# An antibody Fv against cytidine deaminase

The binder covers a helix near the N terminus of a cytidine deaminase from Synergistota, together with neighbouring strands and loops. The helix is rich in lysine, arginine and glutamate, whose side chains offer both charged tips and nonpolar stems.

Target sequence: MNWPHSVTPEALLKKAREAQQAAYVPYSRFPVGAALLTAEGTVILGCNVENASYGLSICAERNALTTAVALGERHFVAIAVVGRHGEPCLPCGACRQFMAEFNAAFFVVLEEGTESLLYRLDLDLLPHPFVLEGAFPLEA

Starting Fv: VH: QVQLQESGPGLVKPSQTLSLTCSFSGFSRSPSQLDFGWIRQPSGKGLEWLAHISGSGNKYYNPSLKSRLTISKDTSKNQVSLKITSVTAADTAVYFCAHEGIETGASDYWGQGTLVTVSS VL: DIQMTQSTSSLSASVGDRVTITCRASQSIGKYLNWYQQKPGKAVKLLIYYAKYLQSGVPSRFSGSGSGTDYTLTISSLQQEDFATYFCQQDSVTTSTFGQGTKLEIK

The predicted pose of the binder on its target:
């Protein structure tokens, strides 16, 4: 699988670990960090933010993506996600759909042992995302 | 071209605060996206990591020195600063600033260093 | 804290030799291990990052390997300009530690 950028998977994982330190996880005590890479090479950090009403909790991936959009970024290439050390922290289905909105072909970087584990959103994680056909087209 | 230039007092008396500044230029990324660190080397000895400041403003310190160290970054002046309180002769060293590259995750550009001597 | 040990403080070699410098971590650091070269009067130079990647502008005779706790820097055919002190560094998110250094001297 061809990695698309000079910012390496290892570098992105390291930034995701930085983001994890800020997680707000009083209920699960399971911090998750994310590092989102733009095509231009900017890295935006996100972490999970829990709520007592669990349906209001925001995952690290969505936190990073919403932060990036608020900063004016739109062209995303990859995201690293970390949780328990050495274990792949797979995005949930909501986060996969949220990522697919911006890039169906996202590279997703996870940890496996001491190595990086690389997935494609469109090939490995969400091959058939929900899309709106013709109802609300956005101009290119 | 990337440039890092340390400046410091040269000579500091024991118990005083040592203040160091690193001026940086030539990076293509915004100053708010740049990571920097400070490393020192006593004469004839190895390298000792002191502190790191990330582009997002997170600060990390050598645990054995943490209570004495303060790192900061001023993006409007393109400067990174380090303060070390209550210095002793053991703080005599060459002090380097370095950029930690996002692509490498390592100190890919170093300044030439500035000597600080702690002497009564 | 993670301690980095370079058990050999000084190593003598001749031009053309294959040289291996070792570094050991006190606990697993994965691939977050860098190698640096220091010469008197010159800025410290990054050689290898993430245990195995060669920094831009570094000659291909340099290579790195290892994972977990044991790491090596190899110079496949030593050149005159390679006589220097070599440091390994673990560089985690929250802390960083250098090895003590290995001085490579002309034999």
């Amino acid at each position: 699988m061809n990695w698309p950028h000079s910012v390496t998977p290892e570098a992105l994982l390291k930034k995701a670990r930085e983001a994890q330190q800020a997680a707000y996880v009083p209920y699960s005590r399971f911090p998750v960090g994310a590092a989102l890479l733009t095509a231009e090479g900017t890295v935006i950090l996100g972490c999970n933010v829990e709520n007592a009403s669990y349906g209001l909790s925001i995952c690290a991936e969505r936190n990073a993506l919403t932060t990036a959009v608020a900063l004016g970024e739109r062209h995303f290439v990859a995201i690293a996600v970390v949780g328990r050390h050495g274990e792949p922290c797979l995005p949930c289905g909501a986060c996969r759909q949220f990522m697919a909105e911006f890039n169906a072909a996202f590279f997703v970087v996870l940890e496996e042992g001491t190595e990086s584990l690389l997935y494609r959103l469109d090939l490995d994680l969400l091959p058939h995302p929900f899309v709106l056909e013709g109802a609300f087209p956005l101009e290119a | 071209q990337v440039q890092l230039q340390e400046s410091g007092p040269g000579l500091v008396k024991p118990s005083q605060t040592l203040s160091l500044t690193c001026s940086f230029s030539g990076f293509s990324r915004s100053p708010s996206q740049l990571d920097f660190g400070w490393i020192r080397q006593p004469s004839g000895k190895g390298l000792e990591w002191l502190a790191h400041i990330s582009g997002s403003g997170n600060k990390y310190y050598n645990p054995s020195l943490k209570s004495r160290l303060t790192i900061s970054k001023d993006t409007s002046k393109n400067q990174v600063s380090l303060k070390i309180t209550s210095v002793t002769a053991a703080d005599t060293a060459v002090y380097f600033c370095a950029h930690e590259g996002i692509e490498t995750g390592a100190s890919d550009y170093w300044g030439q260093g500035t000597l600080v001597t702690v002497s009564s | 804290d993670i301690q980095m040990t370079q058990s050999t403080s000084s190593l003598s070699a001749s031009v053309g030799d294959r040289v291996t410098i070792t570094c050991r971590a006190s606990q697993s650091i994965g691939k977050y291990l860098n190698w640096y070269q220091q010469k008197p009067g010159k800025a410290v130079k990054l050689l290898i990052y993430y245990a195995k990647y060669l920094q831009s502008g570094v000659p291909s005779r340099f290579s790195g390997s290892g994972s977990g706790t044991d790491y090596t820097l190899t110079i496949s055919s030593l050149q005159q300009e390679d006589f220097a002190t070599y440091f390994c560094q673990q560089d985690s998110v929250t802390t960083s530690t250098f090895g003590q250094g290995t001085k490579l001297e002309i034999k």

All structures and effects on binding described here are computed predictions, not measurements. Numbering is sequential along each chain. Binder residues are marked heavy or light, and all others belong to the target. Each variant is built on and compared with the reference, the best design so far.

## Heavy CDR3 and the CDR1 loops

The first variant combines heavy Arg29 to Ser (CDR1), heavy Glu103 to Asp (CDR3) and light Tyr32 to Asp (CDR1), and it comes out far behind in the prediction. In the reference, these residues respectively hydrogen-bond to the Gly41 backbone, meet Ser6 and Val7, and lie against Lys14. The shorter replacements may fail to reach, but the variant cannot be placed reliably and no single substitution can be blamed.

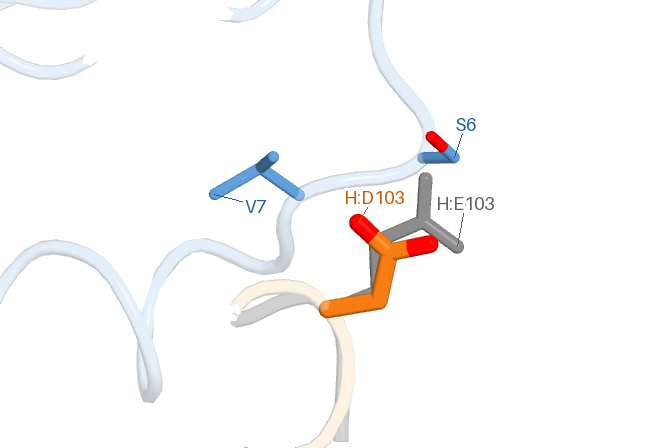
Heavy Glu103 to Asp beside Ser6 and Val7, with the old side chain gray, the new one orange and target residues blue. In every panel, a dashed line is a polar contact in that particular model; the text goes by what most predictions agree on, which may be fewer bonds.

With heavy Ile102 to Arg, in CDR3, the modelled interface deteriorates sharply. The isoleucine nestles among Val7, Lys15 and Val43. Arginine yields no dependable pose, probably because it brings positive charge to a largely nonpolar site beside a lysine.

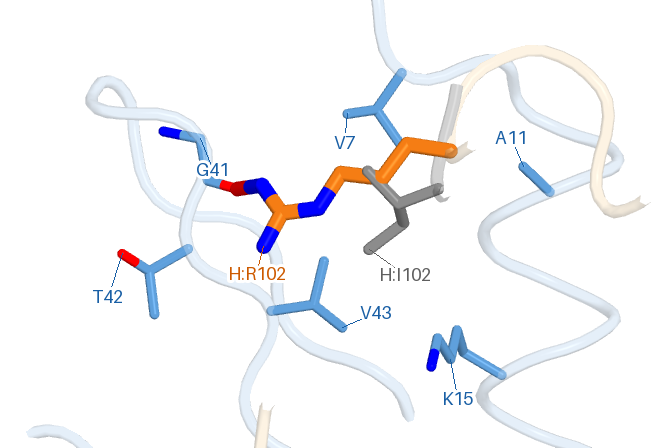
Heavy Ile102 to Arg among target Val7, Ala11, Lys15 and Val43.

Heavy Arg29 to Thr and heavy Gln33 to Asn in CDR1, with light Tyr53 to Ala in CDR2, put the design far behind. The latter two positions only graze Thr42 and Glu10, while threonine would probably lose the arginine's bond to Gly41. The variant's placement is too uncertain to establish a cause.

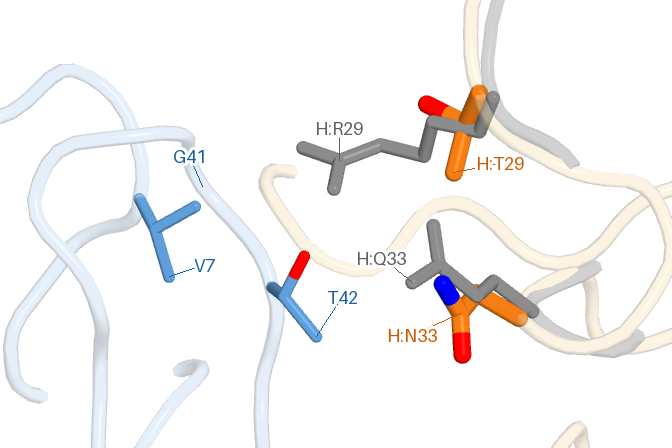
Heavy Arg29 to Thr and heavy Gln33 to Asn near target Val7, Gly41 and Thr42.

## Heavy CDR2 and the light-chain flank

Pairing heavy Ser56 to Tyr in CDR2 with light Lys31 to Leu in CDR1 improves the modelled interface, and this variant becomes the reference. The serine made a hydrogen bond to Glu18. Tyrosine instead spreads across Lys15, Glu18 and Leu45 and bonds to the Val43 backbone, bridging helix and strand. Light Leu31 trades a salt bridge with Glu115 for contact with Glu10. Either substitution could help by burying more surface.

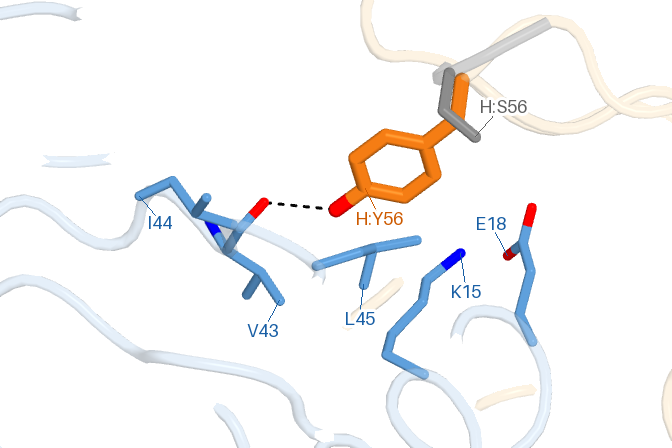
Heavy Ser56 to Tyr beside target Lys15, Glu18, Val43 and Leu45.

Light Tyr49 to Trp, in the framework, comes out far behind. The tyrosine merely brushes Thr8, so its target contacts do not explain why the variant lacks a credible pose. The larger ring might disturb neighbouring binder loops.

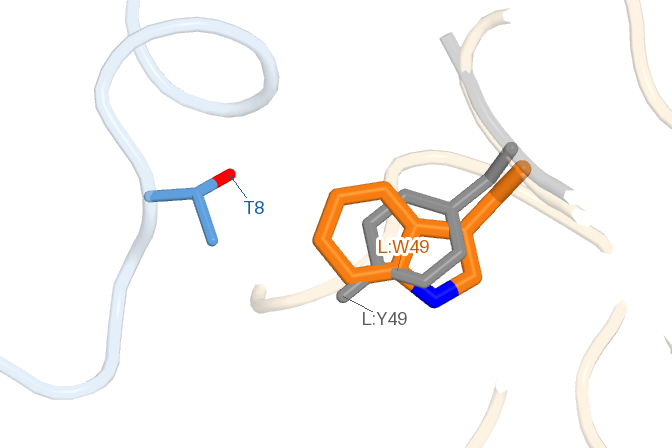
Light Tyr49 to Trp near target Thr8.

Light Tyr32 to Trp finishes about level in the prediction and is not kept. In this reference, the tyrosine rests against Lys14 and hydrogen-bonds to Glu111. Tryptophan loses that bond but covers Glu10, Leu13 and Lys14, suggesting that broader aromatic contact compensates for the missing hydroxyl.

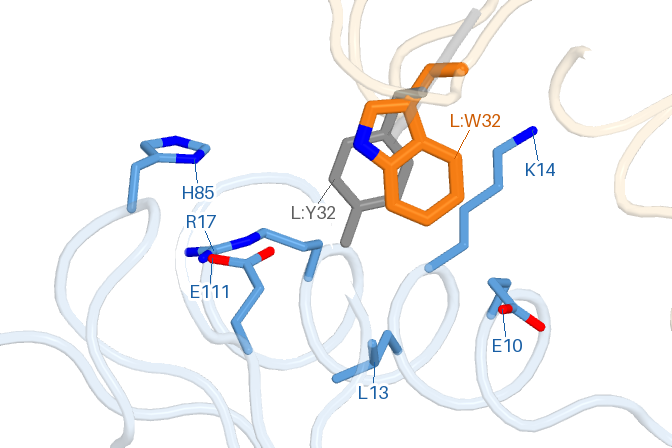
Light Tyr32 to Trp among target Glu10, Leu13, Lys14 and Glu111.

When heavy Ser54 to Asn, in CDR2, accompanies light Tyr32 to Val, the modelled interface deteriorates. Asparagine preserves the serine's hydrogen bond to Glu18, but valine scarcely reaches Lys14 and cannot bond to Glu111. Elsewhere, heavy Asn58 releases Glu18, and heavy Glu100 comes close to that like charge. Heavy Tyr56 leaves Lys15 and moves its backbone bond from Val43 to Leu45. Both the lost ring and these rearrangements may contribute.

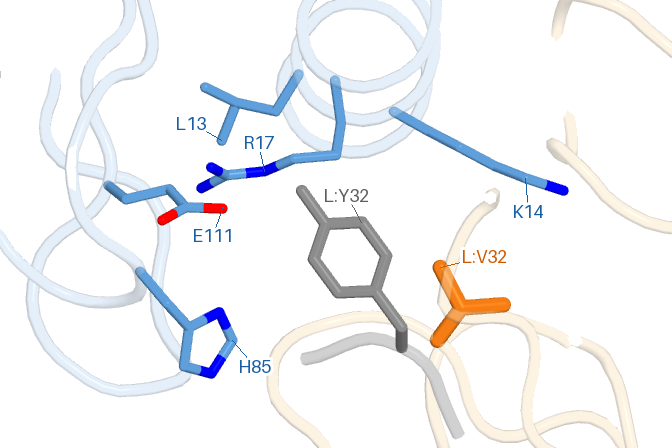
Light Tyr32 to Val near target Lys14, Arg17 and Glu111.

A variant carrying heavy Tyr56 to Ser, light Leu31 to Lys and light Tyr32 to Asp comes out behind. The two reversions restore the hydrogen bond to Glu18 and the salt bridge to Glu115, and the aspartate pairs with Arg17. These polar links apparently do not repay the loss of two rings and a leucine.

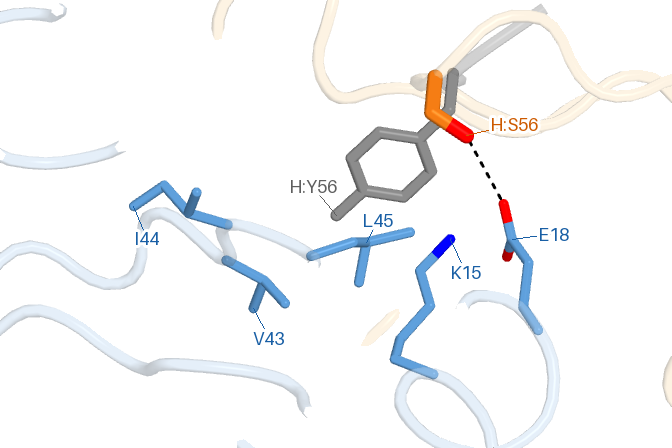
Heavy Tyr56 to Ser beside target Lys15, Glu18, Val43 and Leu45.

## The face of the helix

The modelled interface deteriorates greatly with heavy Asp35 to Tyr (CDR1), light Tyr50 to Arg (CDR2) and light Thr94 to Tyr (CDR3). The original residues respectively form a salt bridge with Lys15, cover Glu10 and Ala11, and touch Gln21. Lost charge pairing and added bulk are plausible causes, but there is no reliable pose to distinguish them.

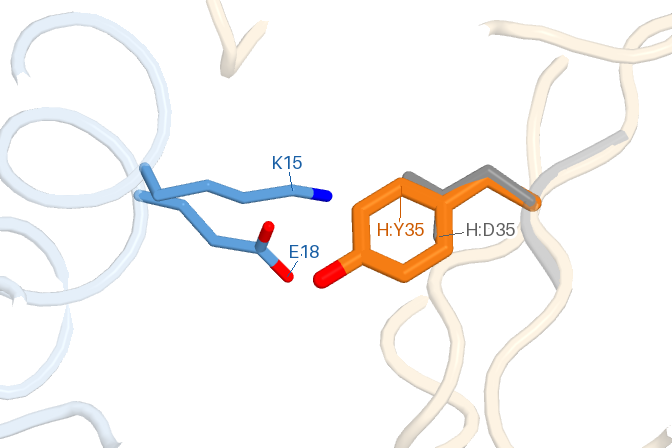
Heavy Asp35 to Tyr near target Lys15 and Glu18, with the variant laid onto the reference pose.

Heavy Tyr56 to Val, heavy Gly105 to Asp (CDR3) and light Tyr32 to Trp together fall far behind, with no clear placement on the target. Tryptophan was tolerated alone, so suspicion falls on the heavy substitutions or the combination. Valine lacks the tyrosine's reach, and aspartate may crowd the spot where the glycine backbone bonds to Lys14.

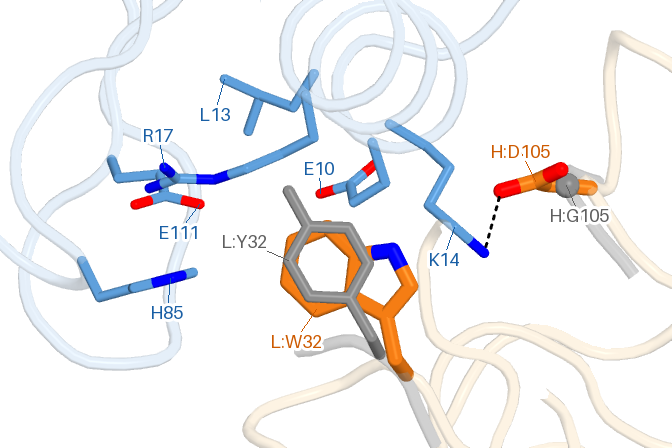
Light Tyr32 to Trp and heavy Gly105 to Asp around target Glu10, Lys14 and Arg17.

## The N-terminal loop and the ends of the helix

Combining heavy Glu103 to Asn, light Leu31 to Ser and light Tyr32 to Asp leaves the design behind in the prediction. Where the glutamate lay against Ser6 and Val7, asparagine only skims Ser6 through Thr8. Serine retains little contact with Glu10, and aspartate exchanges Lys14 and Glu111 for a salt bridge with Arg17. Heavy Arg29 also loses Gly41 and heavy Tyr56 loses Lys15, suggesting a generally looser fit.

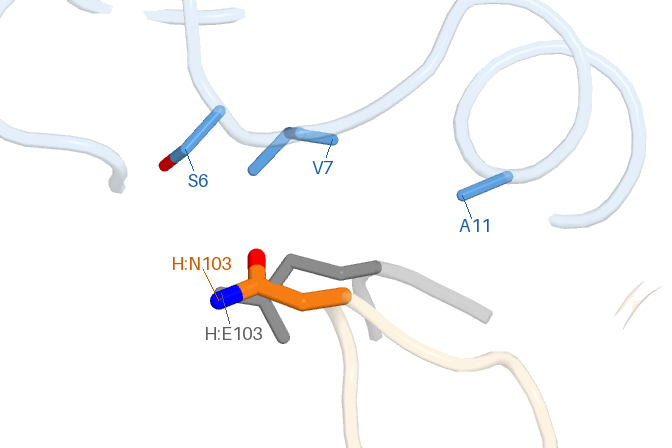
Heavy Glu103 to Asn near target Ser6, Val7 and Ala11.

Heavy Tyr56 to Ser, heavy Asn58 to Arg (CDR2) and heavy Glu103 to Asn together come out ahead, giving a new reference. Heavy Asn103 now sits against Thr8 and bonds to the backbones of Ser6 and Thr8, a role suited to an amide that both donates and accepts hydrogen bonds. Heavy Arg58 bonds to the backbone of Glu18, the residue its predecessor also engaged. Light Leu31, light Tyr32 and light Tyr71 gain contacts with Glu111, Arg17 and Thr114, respectively.

There are losses too: heavy Ser56 has no stable partner, and heavy Arg29, heavy Asp35 and heavy Ser54 release Gly41, Lys15 and Glu18. A net gain need not mean that every substitution helps.

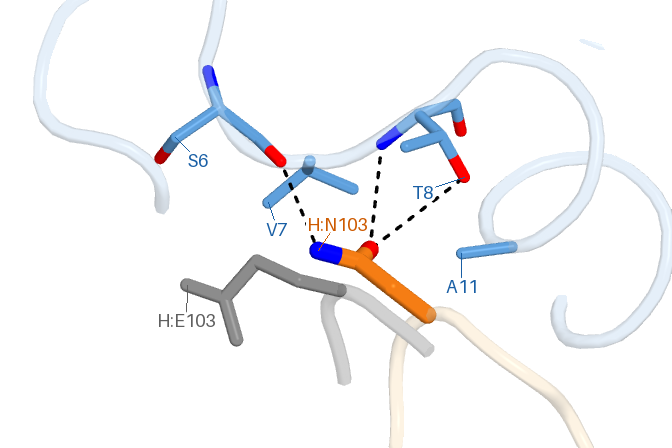
Heavy Glu103 to Asn beside target Ser6, Val7 and Thr8.

With heavy Asn103 to Ser and light Thr94 to Asn, the modelled interface deteriorates severely. Serine may be too short to span the Ser6 and Thr8 backbones, while the light substitution may disturb the contact with Gln21. Without a trustworthy pose, both explanations remain tentative.

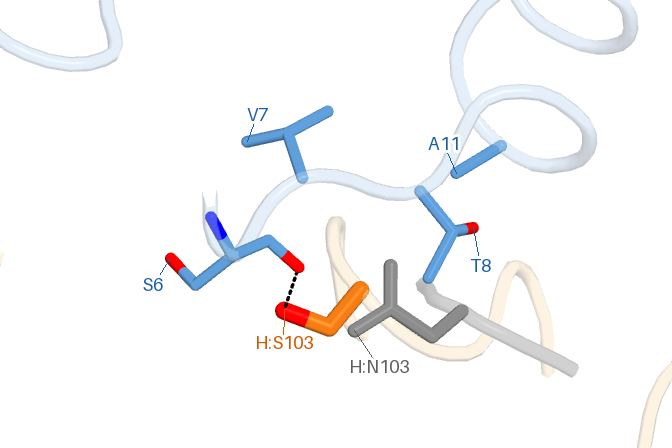
Heavy Asn103 to Ser beside target Ser6, Val7 and Thr8.

## The two flanks of the helix

Heavy Ser56 to Tyr, now made alone, comes out ahead and is carried into the reference. The ring again covers Lys15, Glu18 and Leu45, and the bond to the Val43 backbone returns. Heavy Asp35 and heavy Ile102 regain Lys15, and heavy Ser54 regains Glu18. This variant isolates the predicted benefit of the tyrosine, which seems to steady its neighbours as well as adding contacts of its own.

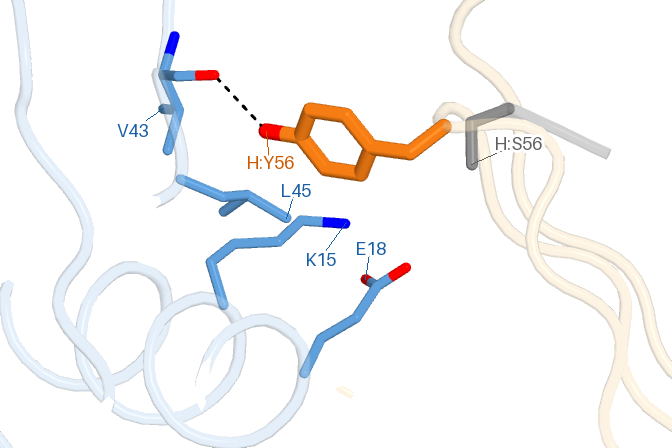
Heavy Ser56 to Tyr among target Lys15, Glu18, Val43 and Leu45.

Heavy Tyr56 to Ser plus light Tyr32 to Asp falls behind in the prediction. Light Tyr32 had been lodged among Lys14, Arg17, His85 and Glu111, bonding to Glu111 and the Leu13 backbone. Aspartate finds no lasting contact, and heavy Ser56 offers only a bond to Glu18. The Fv shifts, bringing heavy Gln33 onto Thr42 and Val43 while heavy Arg58 leaves Glu18 and light Leu31 leaves Glu10. The rings may therefore help set its orientation.

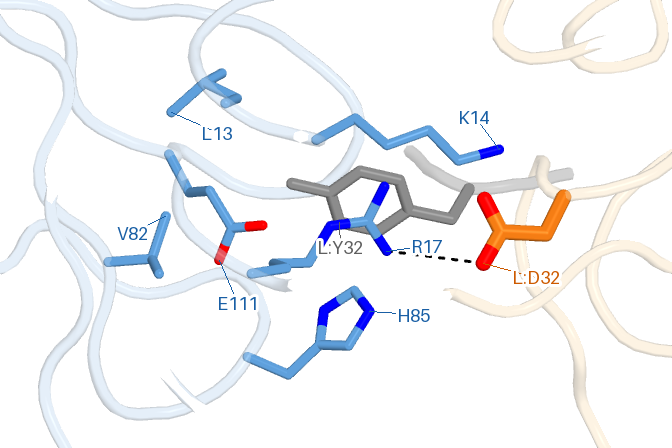
Light Tyr32 to Asp among target Leu13, Lys14, Arg17, His85 and Glu111.

Light Tyr32 to Glu, by itself, comes out far behind. Glutamate holds none of the ring's contacts, light Leu31 loses Glu10 and Leu13, and heavy Tyr56 loses Lys15. Despite the nearby Lys14 and Arg17, this site appears to prefer an aromatic surface to a negative charge, which Glu111 may also repel.

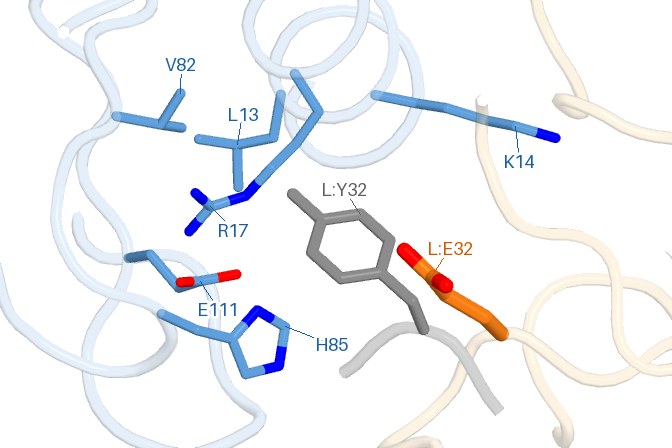
Light Tyr32 to Glu among target Leu13, Lys14, Arg17, His85 and Glu111.

## The whole interface

The best design carries heavy Ser56 to Tyr, heavy Asn58 to Arg, heavy Glu103 to Asn and light Lys31 to Leu. It comes out far ahead of the starting Fv, with a confidently predicted interface.

Final Fv: VH: QVQLQESGPGLVKPSQTLSLTCSFSGFSRSPSQLDFGWIRQPSGKGLEWLAHISGYGRKYYNPSLKSRLTISKDTSKNQVSLKITSVTAADTAVYFCAHEGINTGASDYWGQGTLVTVSS VL: DIQMTQSTSSLSASVGDRVTITCRASQSIGLYLNWYQQKPGKAVKLLIYYAKYLQSGVPSRFSGSGSGTDYTLTISSLQQEDFATYFCQQDSVTTSTFGQGTKLEIK

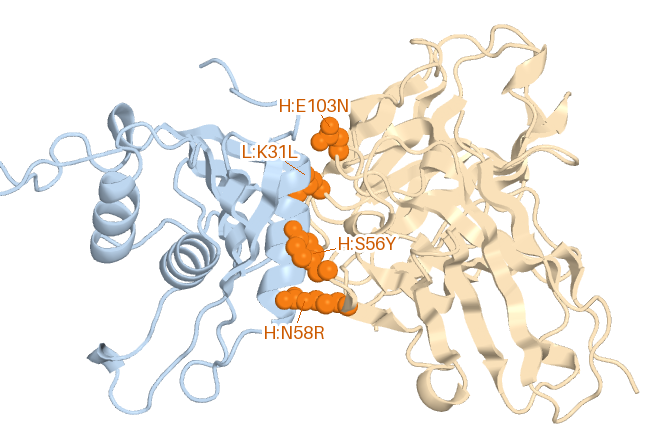
The final complex, with the target pale blue, the binder pale orange and side chains that differ from the start as orange spheres.

The predictions favor an aromatic residue on each flank of the helix: tyrosine at heavy 56, and tyrosine at light 32, where tryptophan did about as well when tested alone. They also favor nonpolar isoleucine over arginine at heavy 102. Heavy Arg58 and heavy Asn103 supply hydrogen bonds to the target backbone and light Leu31 supplies nonpolar contact, although each succeeded only in combination. The retained acids heavy Glu100 and light Asp91 pair with Lys14, and heavy Asp35 with Lys15, but none was tested singly.

The predictions argue against small or acidic replacements for the two tyrosines, arginine at heavy 102 and tryptophan at light 49. Although this surface is highly charged, the modelled interface fares better when rings cover the stems of its side chains than when those rings are traded for more polar contacts.